# Side-chain swaps in a minibinder against an HMA domain-containing protein

The target is an HMA domain-containing protein from Bacteroidota, possibly just one domain of it.

Target sequence: MKTTVHIQNLKCGGCASTITKNLTALDDVSDVIVEVEDESVTFDYSDENTLHLVKDTLADLGYPEDGERNSLTDKAKSYISCAIGKITK

Starting binder sequence: SEEEFLFENAPREVMIAEFVYLLARQFVNTIDRLRRQGVKNADEIFRRMYRNFEYMFRKRRDLRDLFRRLVEEFRAQ

Co-folded model of the target and the binder:
């Protein structure tokens, strides 16, 4: 199965690097594509529980799905995630 | 990026100060996690991120000083 999730706080290539690394580390996730301009993440998976795990992982990194709560804590998390991605590329 | 500190429907200075607090906390927590995970260049990552955040606050010395003080405090915990 292939799906696209639209997320908040996706700003730059550093964010994309962090998202790709963390989602690819999940066993059932492959072919991760992050599109900063579209504010979206596309990936392949097989188990429906994997989709929930992906969304939870993105939220924990500071990238809650569109329509979800986007707190100051989420924004701060996204700045850290983005910065790590820039440095560890 | 300076525009990213402007939050709707709240006093601007209170929101900015709270964001600086949260940023400093998440920064130290993340570095501590990297150290616990055995990331060998965690200190280099810390220094580079610290420099980048100081640069982000370059036009607001009060926020930069607040960030520095919070990072030092959180690291001492």
């Amino acid at each position: 199965m292939k799906t696209t999730v639209h997320i908040q706080n996706l700003k730059c290539g550093g964010c994309a690097s962090t998202i790709t690394k963390n989602l690819t580390a999940l066993d059932d996730v492959s072919d991760v594509i992050v599109e900063v301009e579209d504010e979206s993440v596309t990936f392949d998976y097989s188990d429906e529980n994997t989709l929930h795990l992906v969304k939870d992982t993105l939220a924990d990194l500071g990238y809650p799905e569109d329509g979800e709560r986007n707190s100051l804590t989420d924004k701060a998390k996204s700045y850290i995630s983005c910065a790590i991605g820039k440095i560890t590329k | 990026s300076e525009e990213e500190f402007l939050f709707e429907n709240a006093p601007r200075e209170v929101m900015i100060a709270e964001f600086v607090y949260l940023l400093a906390r998440q920064f130290v927590n993340t570095i501590d996690r990297l150290r616990r995970q055995g990331v060998k260049n965690a200190d280099e990552i810390f220094r580079r991120m610290y420099r980048n955040f100081e640069y982000m606050f370059r036009k607001r010395r009060d926020l930069r000083d607040l960030f520095r003080r919070l990072v030092e405090e959180f690291r001492a915990q």

All structures and binding changes here are predicted and scored by computer, not measured in the lab.

1. What happens if the starting binder takes F to V at position 27 and M to W at position 49? Prediction: the pair is very harmful, and the start remains the current lead. Binder M49, in helix 3, nestles among target I80, A83, I84 and I87, while binder F27, in helix 2, only grazes I80. The candidate cannot be placed reliably. Tryptophan may be too bulky for that nonpolar patch, though either swap could be responsible.

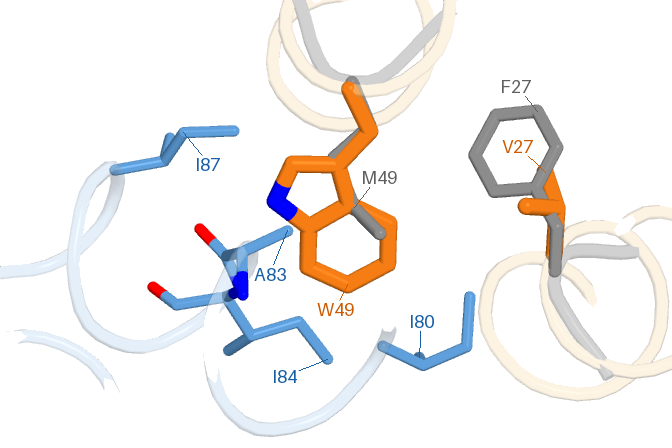
Swaps M to W at position 49 and F to V at position 27 are overlaid on the earlier pose, with old side chains gray, new ones orange and target I80, A83, I84 and I87 blue. Each close-up shows one of several predicted models, with close polar atoms joined by dashes; the text counts only contacts that most of the models share.

2. What about E to F at position 4 with F to L at position 53? Prediction: this candidate is far inferior by the score. Binder E4, in helix 1, has no lasting target contact, whereas binder F53, in helix 3, rests on target I80 and A83. No dependable pose emerges, perhaps because leucine cannot fill the ring's space.

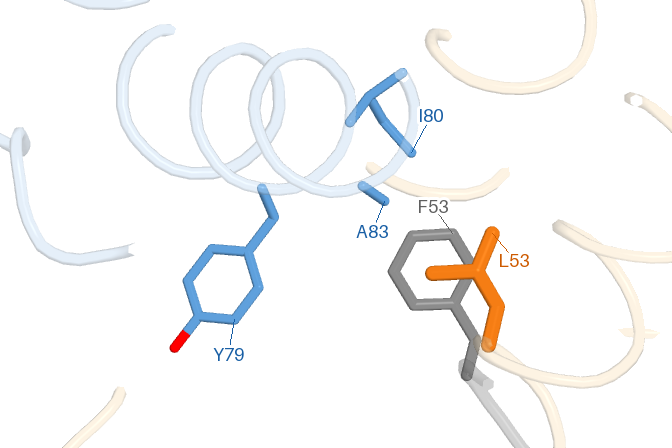
F to L at position 53 is shown with target Y79, I80 and A83.

3. How do F to W at position 7 and N to H at position 52 fare? Prediction: the modelled interface improves greatly, and this candidate becomes the current lead. Binder position 7 makes no consistent contact either way. In helix 3, binder N52 only brushes target I87, but H52 lies against target A83 and K86. Its ring plausibly offers more packing surface, although the two swaps are not tested separately.

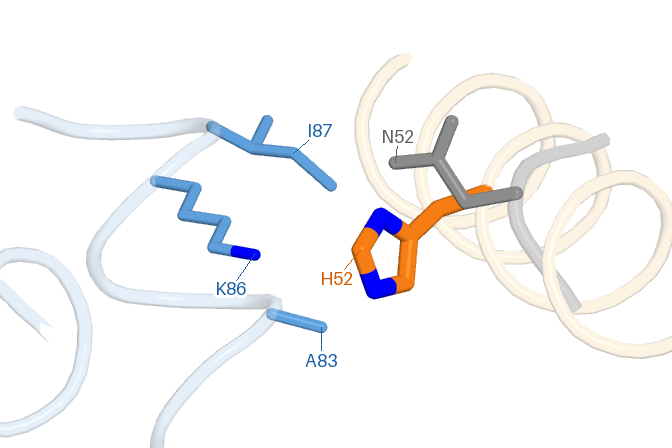
N to H at position 52 appears beside target A83, K86 and I87.

4. What follows from F to Y at position 19 and F to L at position 27? Prediction: the modelled interface deteriorates sharply. Binder F19, in helix 2, covers target L72, K75, A76 and Y79, while tyrosine keeps only L72 and A76. Binder position 27 stays marginal. Binder L23 and H52 pick up target Y79, but binder F53 loses target A83. The added hydroxyl may suit this snug site poorly.

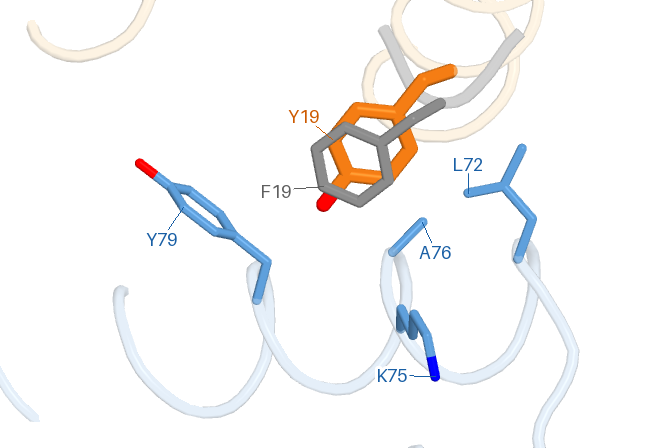
F to Y at position 19 is drawn with target L72, K75, A76 and Y79.

5. How does the binder respond to M to Y at position 49 and F to Y at position 53? Prediction: the swaps are very harmful. Both original side chains meet target I80 and A83, and the candidate has no trustworthy placement. Burying hydroxyls against such nonpolar residues could be costly.

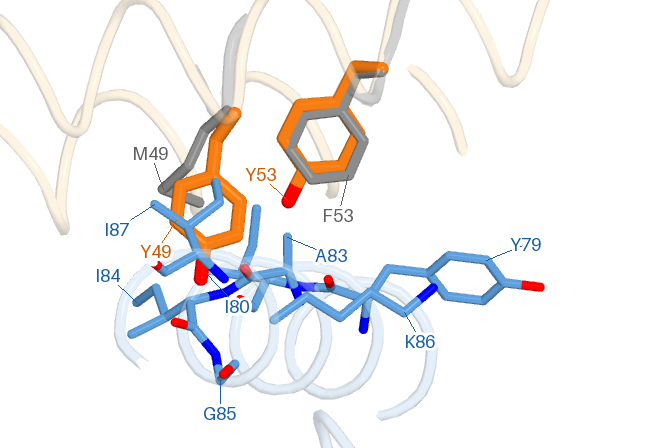
M to Y at position 49 and F to Y at position 53 are overlaid on the earlier pose near target Y79, I80, A83, I84 and I87.

6. What of L to V at position 22 with M to F at position 49? Prediction: the candidate is much inferior by the score. In the current lead, binder L22 leans on target L72; after the swaps, the pose is uncertain. All three aromatic replacements for binder M49 share this result, suggesting a need for its flexible chain, though each comes with another swap.

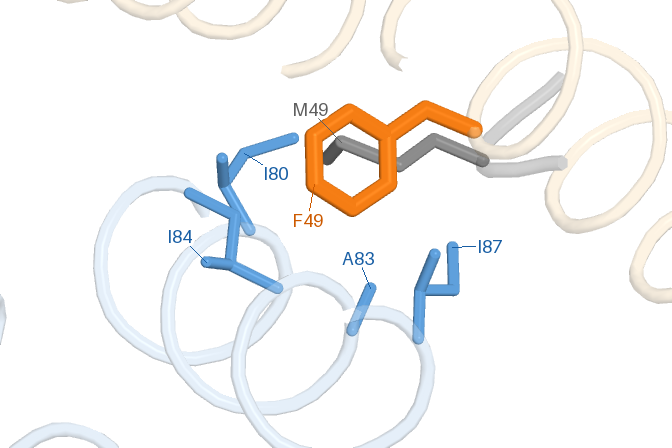
M to F at position 49 is shown among target I80, A83, I84 and I87.

7. Where do E to M at position 18 and H to W at position 52 take the design? Prediction: the modelled interface deteriorates greatly. Binder E18 rests against target L72, which methionine hardly reaches. Binder W52 keeps target K86 but gives up A83, and binder F53 loses target Y79. The double ring may be too large to sit as histidine does.

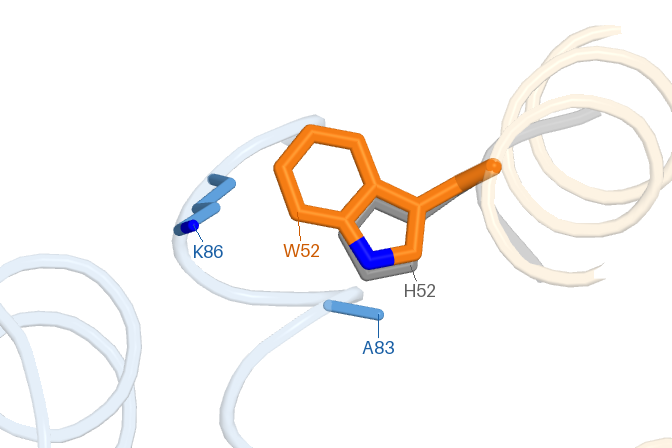
H to W at position 52 appears with target A83 and K86.

8. What if helix 2 takes F to N at position 19 and L to F at position 23? Prediction: the combination is very harmful. Small, polar binder N19 merely skims target L72, abandoning the ring's broad contact. Binder F23 keeps target I80 and adds Y79, but the pose shifts, with binder P11 gaining Y79 and F53 losing it. A ring one turn along apparently cannot replace binder F19.

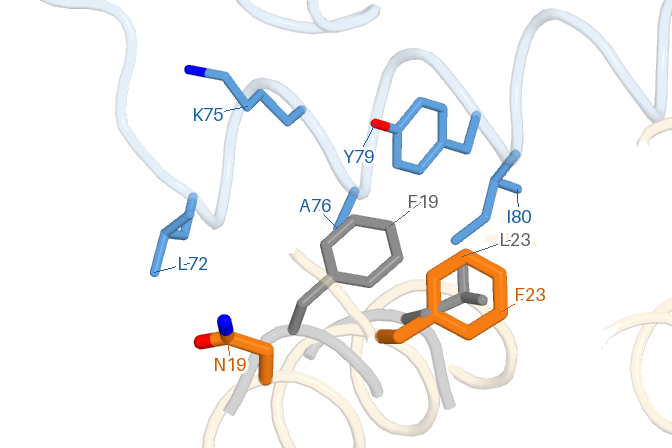
F to N at position 19 and L to F at position 23 are drawn with target L72, K75, A76, Y79 and I80.

9. What comes of W to F at position 7 and V to E at position 14? Prediction: the pair is helpful, and both swaps enter the current lead. Neither position contacts the target steadily, before or after, although binder F5 now reaches target K11. The contacts do not clearly explain the gain. Since binder W7 proves dispensable here, H52 looks the likelier source of the earlier improvement.

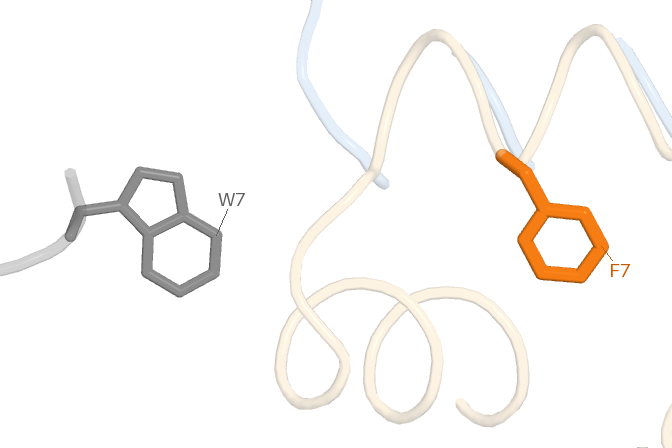
W to F at position 7 is shown with the old binder overlaid on the new pose.

10. How does F to Y at position 19 fare alongside M to W at position 56? Prediction: this candidate is inferior by the score. Binder position 19 trades target Y79 for L72, while binder W56 hydrogen-bonds to Y79 where methionine packed against it. Binder L23 and T30 gain contacts, but E2 loses target Y79 and H52 loses target A83. The new hydrogen bond seems not to repay the lost packing.

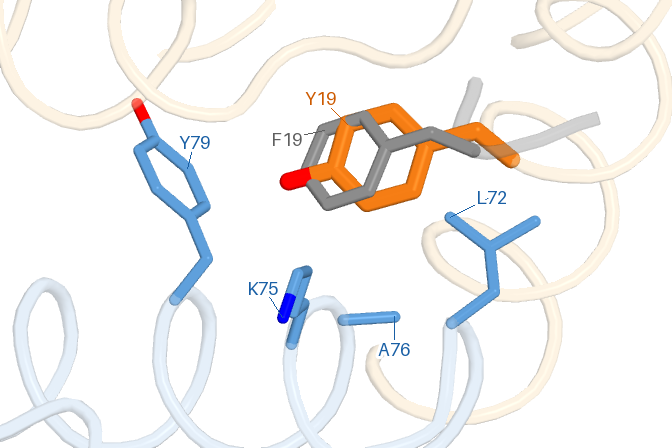
F to Y at position 19 appears beside target L72, K75, A76 and Y79.

11. What do F to I at position 27 and I to V at position 45 do? Prediction: the modelled interface deteriorates markedly. Binder I27 meets target I80 more fully than phenylalanine does, but the shorter binder V45 leaves target T88 and only grazes I87. Binder Q26 and M49 also lose target K77 and I84, respectively. These scattered losses may outweigh the local gain.

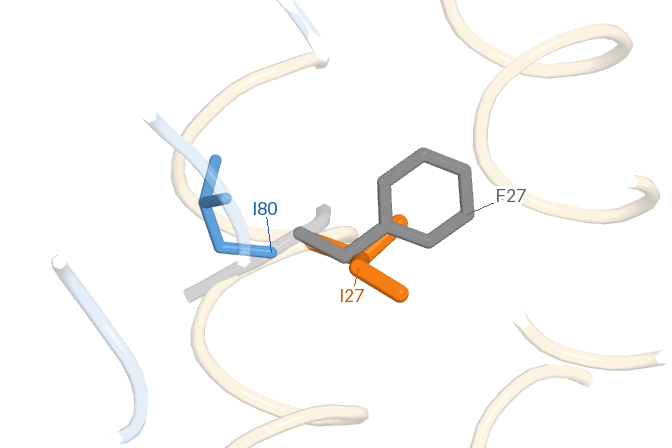
F to I at position 27 is drawn with target I80.

12. And I to V at position 45 with F to I at position 53? Prediction: the pair is harmful. Binder V45 again lets go of target T88. Binder F53 spans target Y79, I80 and A83, whereas isoleucine scarcely reaches I80. New contacts from binder L6 and F19 apparently cannot compensate for the smaller side chains.

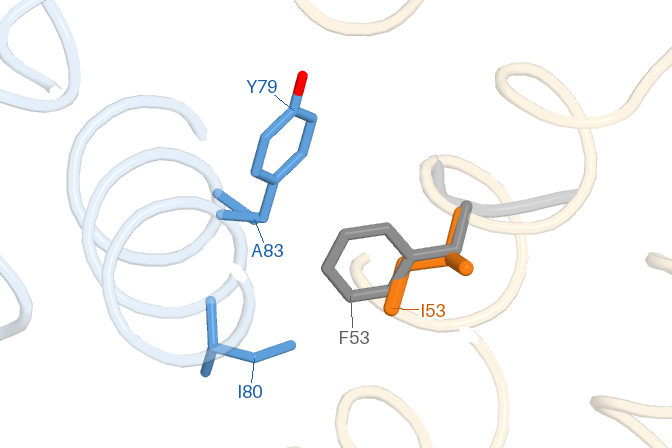
F to I at position 53 is shown near target Y79, I80 and A83.

13. What is the effect of F to M at position 19 and R to H at position 48? Prediction: the candidate is far inferior by the score. Binder M19 touches target L72 and A76 but misses K75 and Y79. Binder R48, in helix 3, lies along target I87 and hydrogen-bonds to its backbone. Histidine makes only glancing contact there, probably for lack of reach.

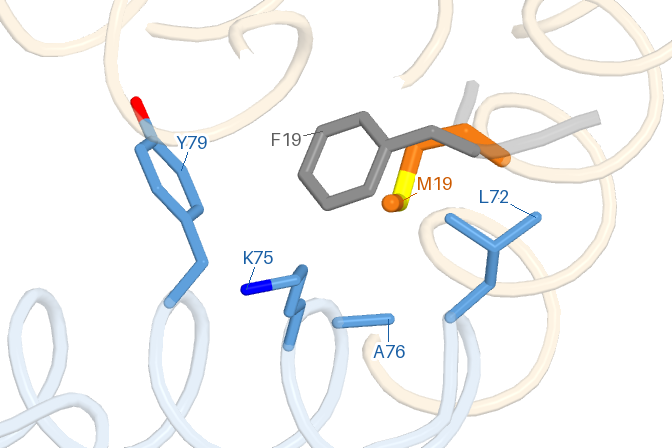
F to M at position 19 appears among target L72, K75, A76 and Y79.

14. How about L to F at position 6 and L to K at position 23? Prediction: together they are very harmful. In the current lead, binder L6 has a backbone hydrogen bond with target Y79, and binder L23 sits against target I80. The candidate finds no reliable pose. A charge beside that isoleucine is a plausible cause, though the new ring may contribute.

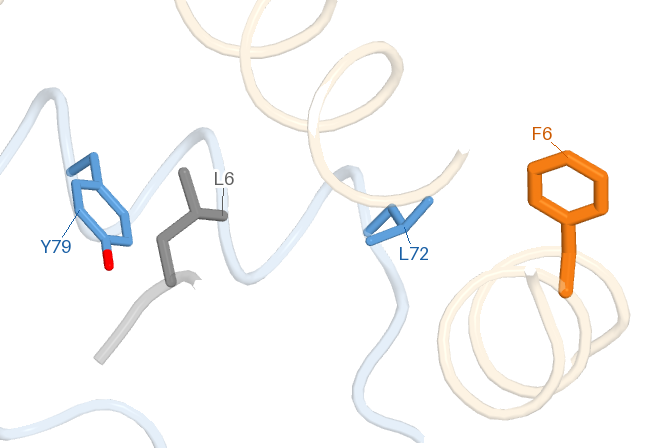
L to F at position 6 is overlaid on the earlier pose beside target L72 and Y79.

15. What results from F to I at position 19 and L to F at position 22? Prediction: the modelled interface deteriorates steeply. Binder I19 exchanges target K75, A76 and Y79 for L72 alone, and binder F22 simply retains L72. Every replacement for binder F19 loses that position's contact with target Y79, suggesting that this aromatic pairing matters.

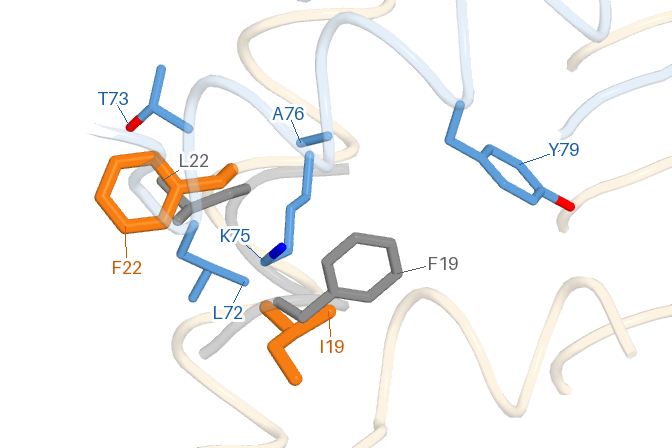
F to I at position 19 and L to F at position 22 are shown with target L72, T73, K75, A76 and Y79.

16. How do E to L at position 2 and E to D at position 18 compare with the current lead? Prediction: they are harmless, scoring about the same, and are not kept. Binder E2 has a salt bridge to target K86, plus packing and a backbone hydrogen bond with Y79; leucine only brushes Y79. The shorter binder D18 nearly loses target L72. New contacts, binder F5 with target K75 and binder F19 with L72, may compensate.

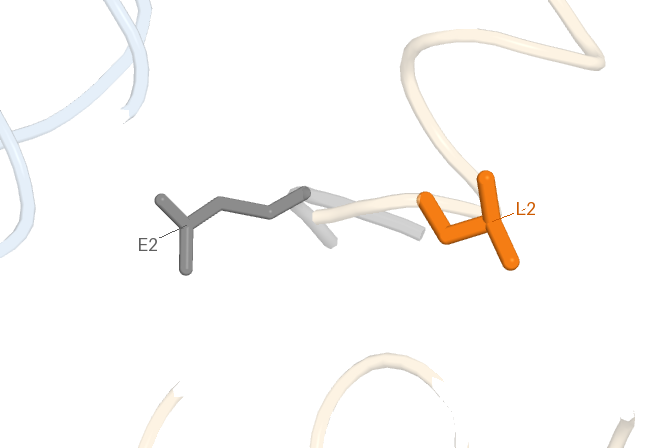
E to L at position 2 is shown with the old binder superimposed on the new pose.

17. What happens with E to M at position 2 and N to Y at position 9? Prediction: the modelled interface is essentially level, and the current lead stays. Binder M2 still rests on target Y79 but lacks glutamate's polar bonds, while binder Y9 settles against target K75, which asparagine hardly meets. The effects may cancel, or both may be small.

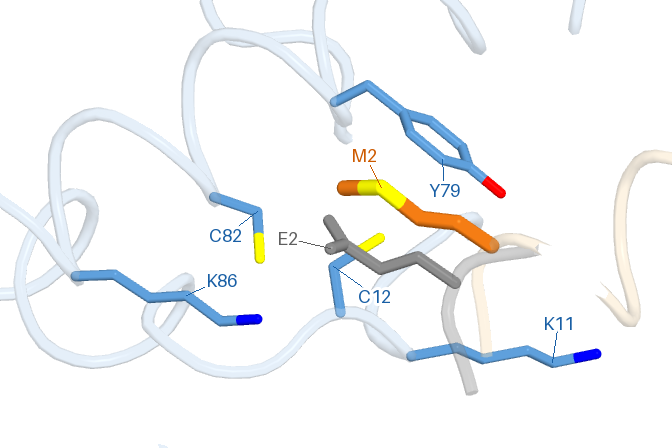
E to M at position 2 appears with target K11, C12, Y79, C82 and K86.

The best design overall is candidate 9, which differs from the start by V to E at position 14 and N to H at position 52. It is far superior to the start by the score, and its interface is predicted with confidence.

Final binder sequence: SEEEFLFENAPREEMIAEFVYLLARQFVNTIDRLRRQGVKNADEIFRRMYRHFEYMFRKRRDLRDLFRRLVEEFRAQ

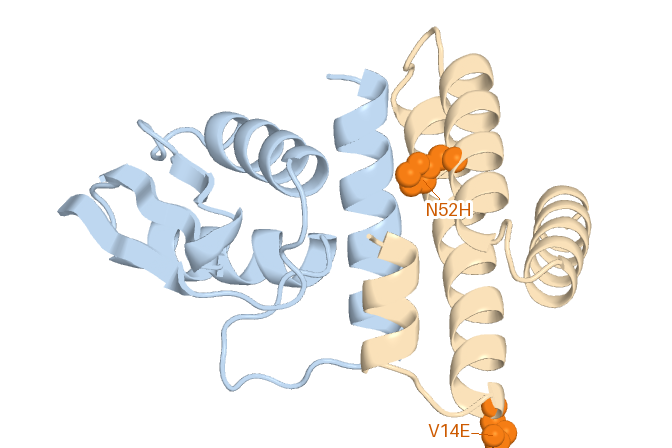
The final complex shows the target in pale blue and the binder in pale orange, with side chains that differ from the start as orange spheres.

What does this target want from a binder? The predictions favor close, mostly nonpolar packing along its helical stretch from L72 to T88, although paired swaps make each position's preference an inference. On binder helix 2, they favor phenylalanine at 19 for target K75, A76 and Y79, and leucines at 22 and 23 for target L72 and I80. On binder helix 3, they favor flexible methionine at 49 for target I80, I84 and I87, a compact histidine at 52 for target A83 and K86, and phenylalanine at 53 for target Y79, I80 and A83. Binder I45 and the long R48 cover target T88 and I87, and binder M56 adds packing on target Y79.

Binder positions 2 and 9 appear more tolerant. The predictions argue against aromatics at binder position 49, tryptophan at 52, lysine or a ring at 23, shorter side chains at 45 and 48, and the tested replacements for phenylalanine at 19, 27 and 53, including one as similar as tyrosine at 19 or 53.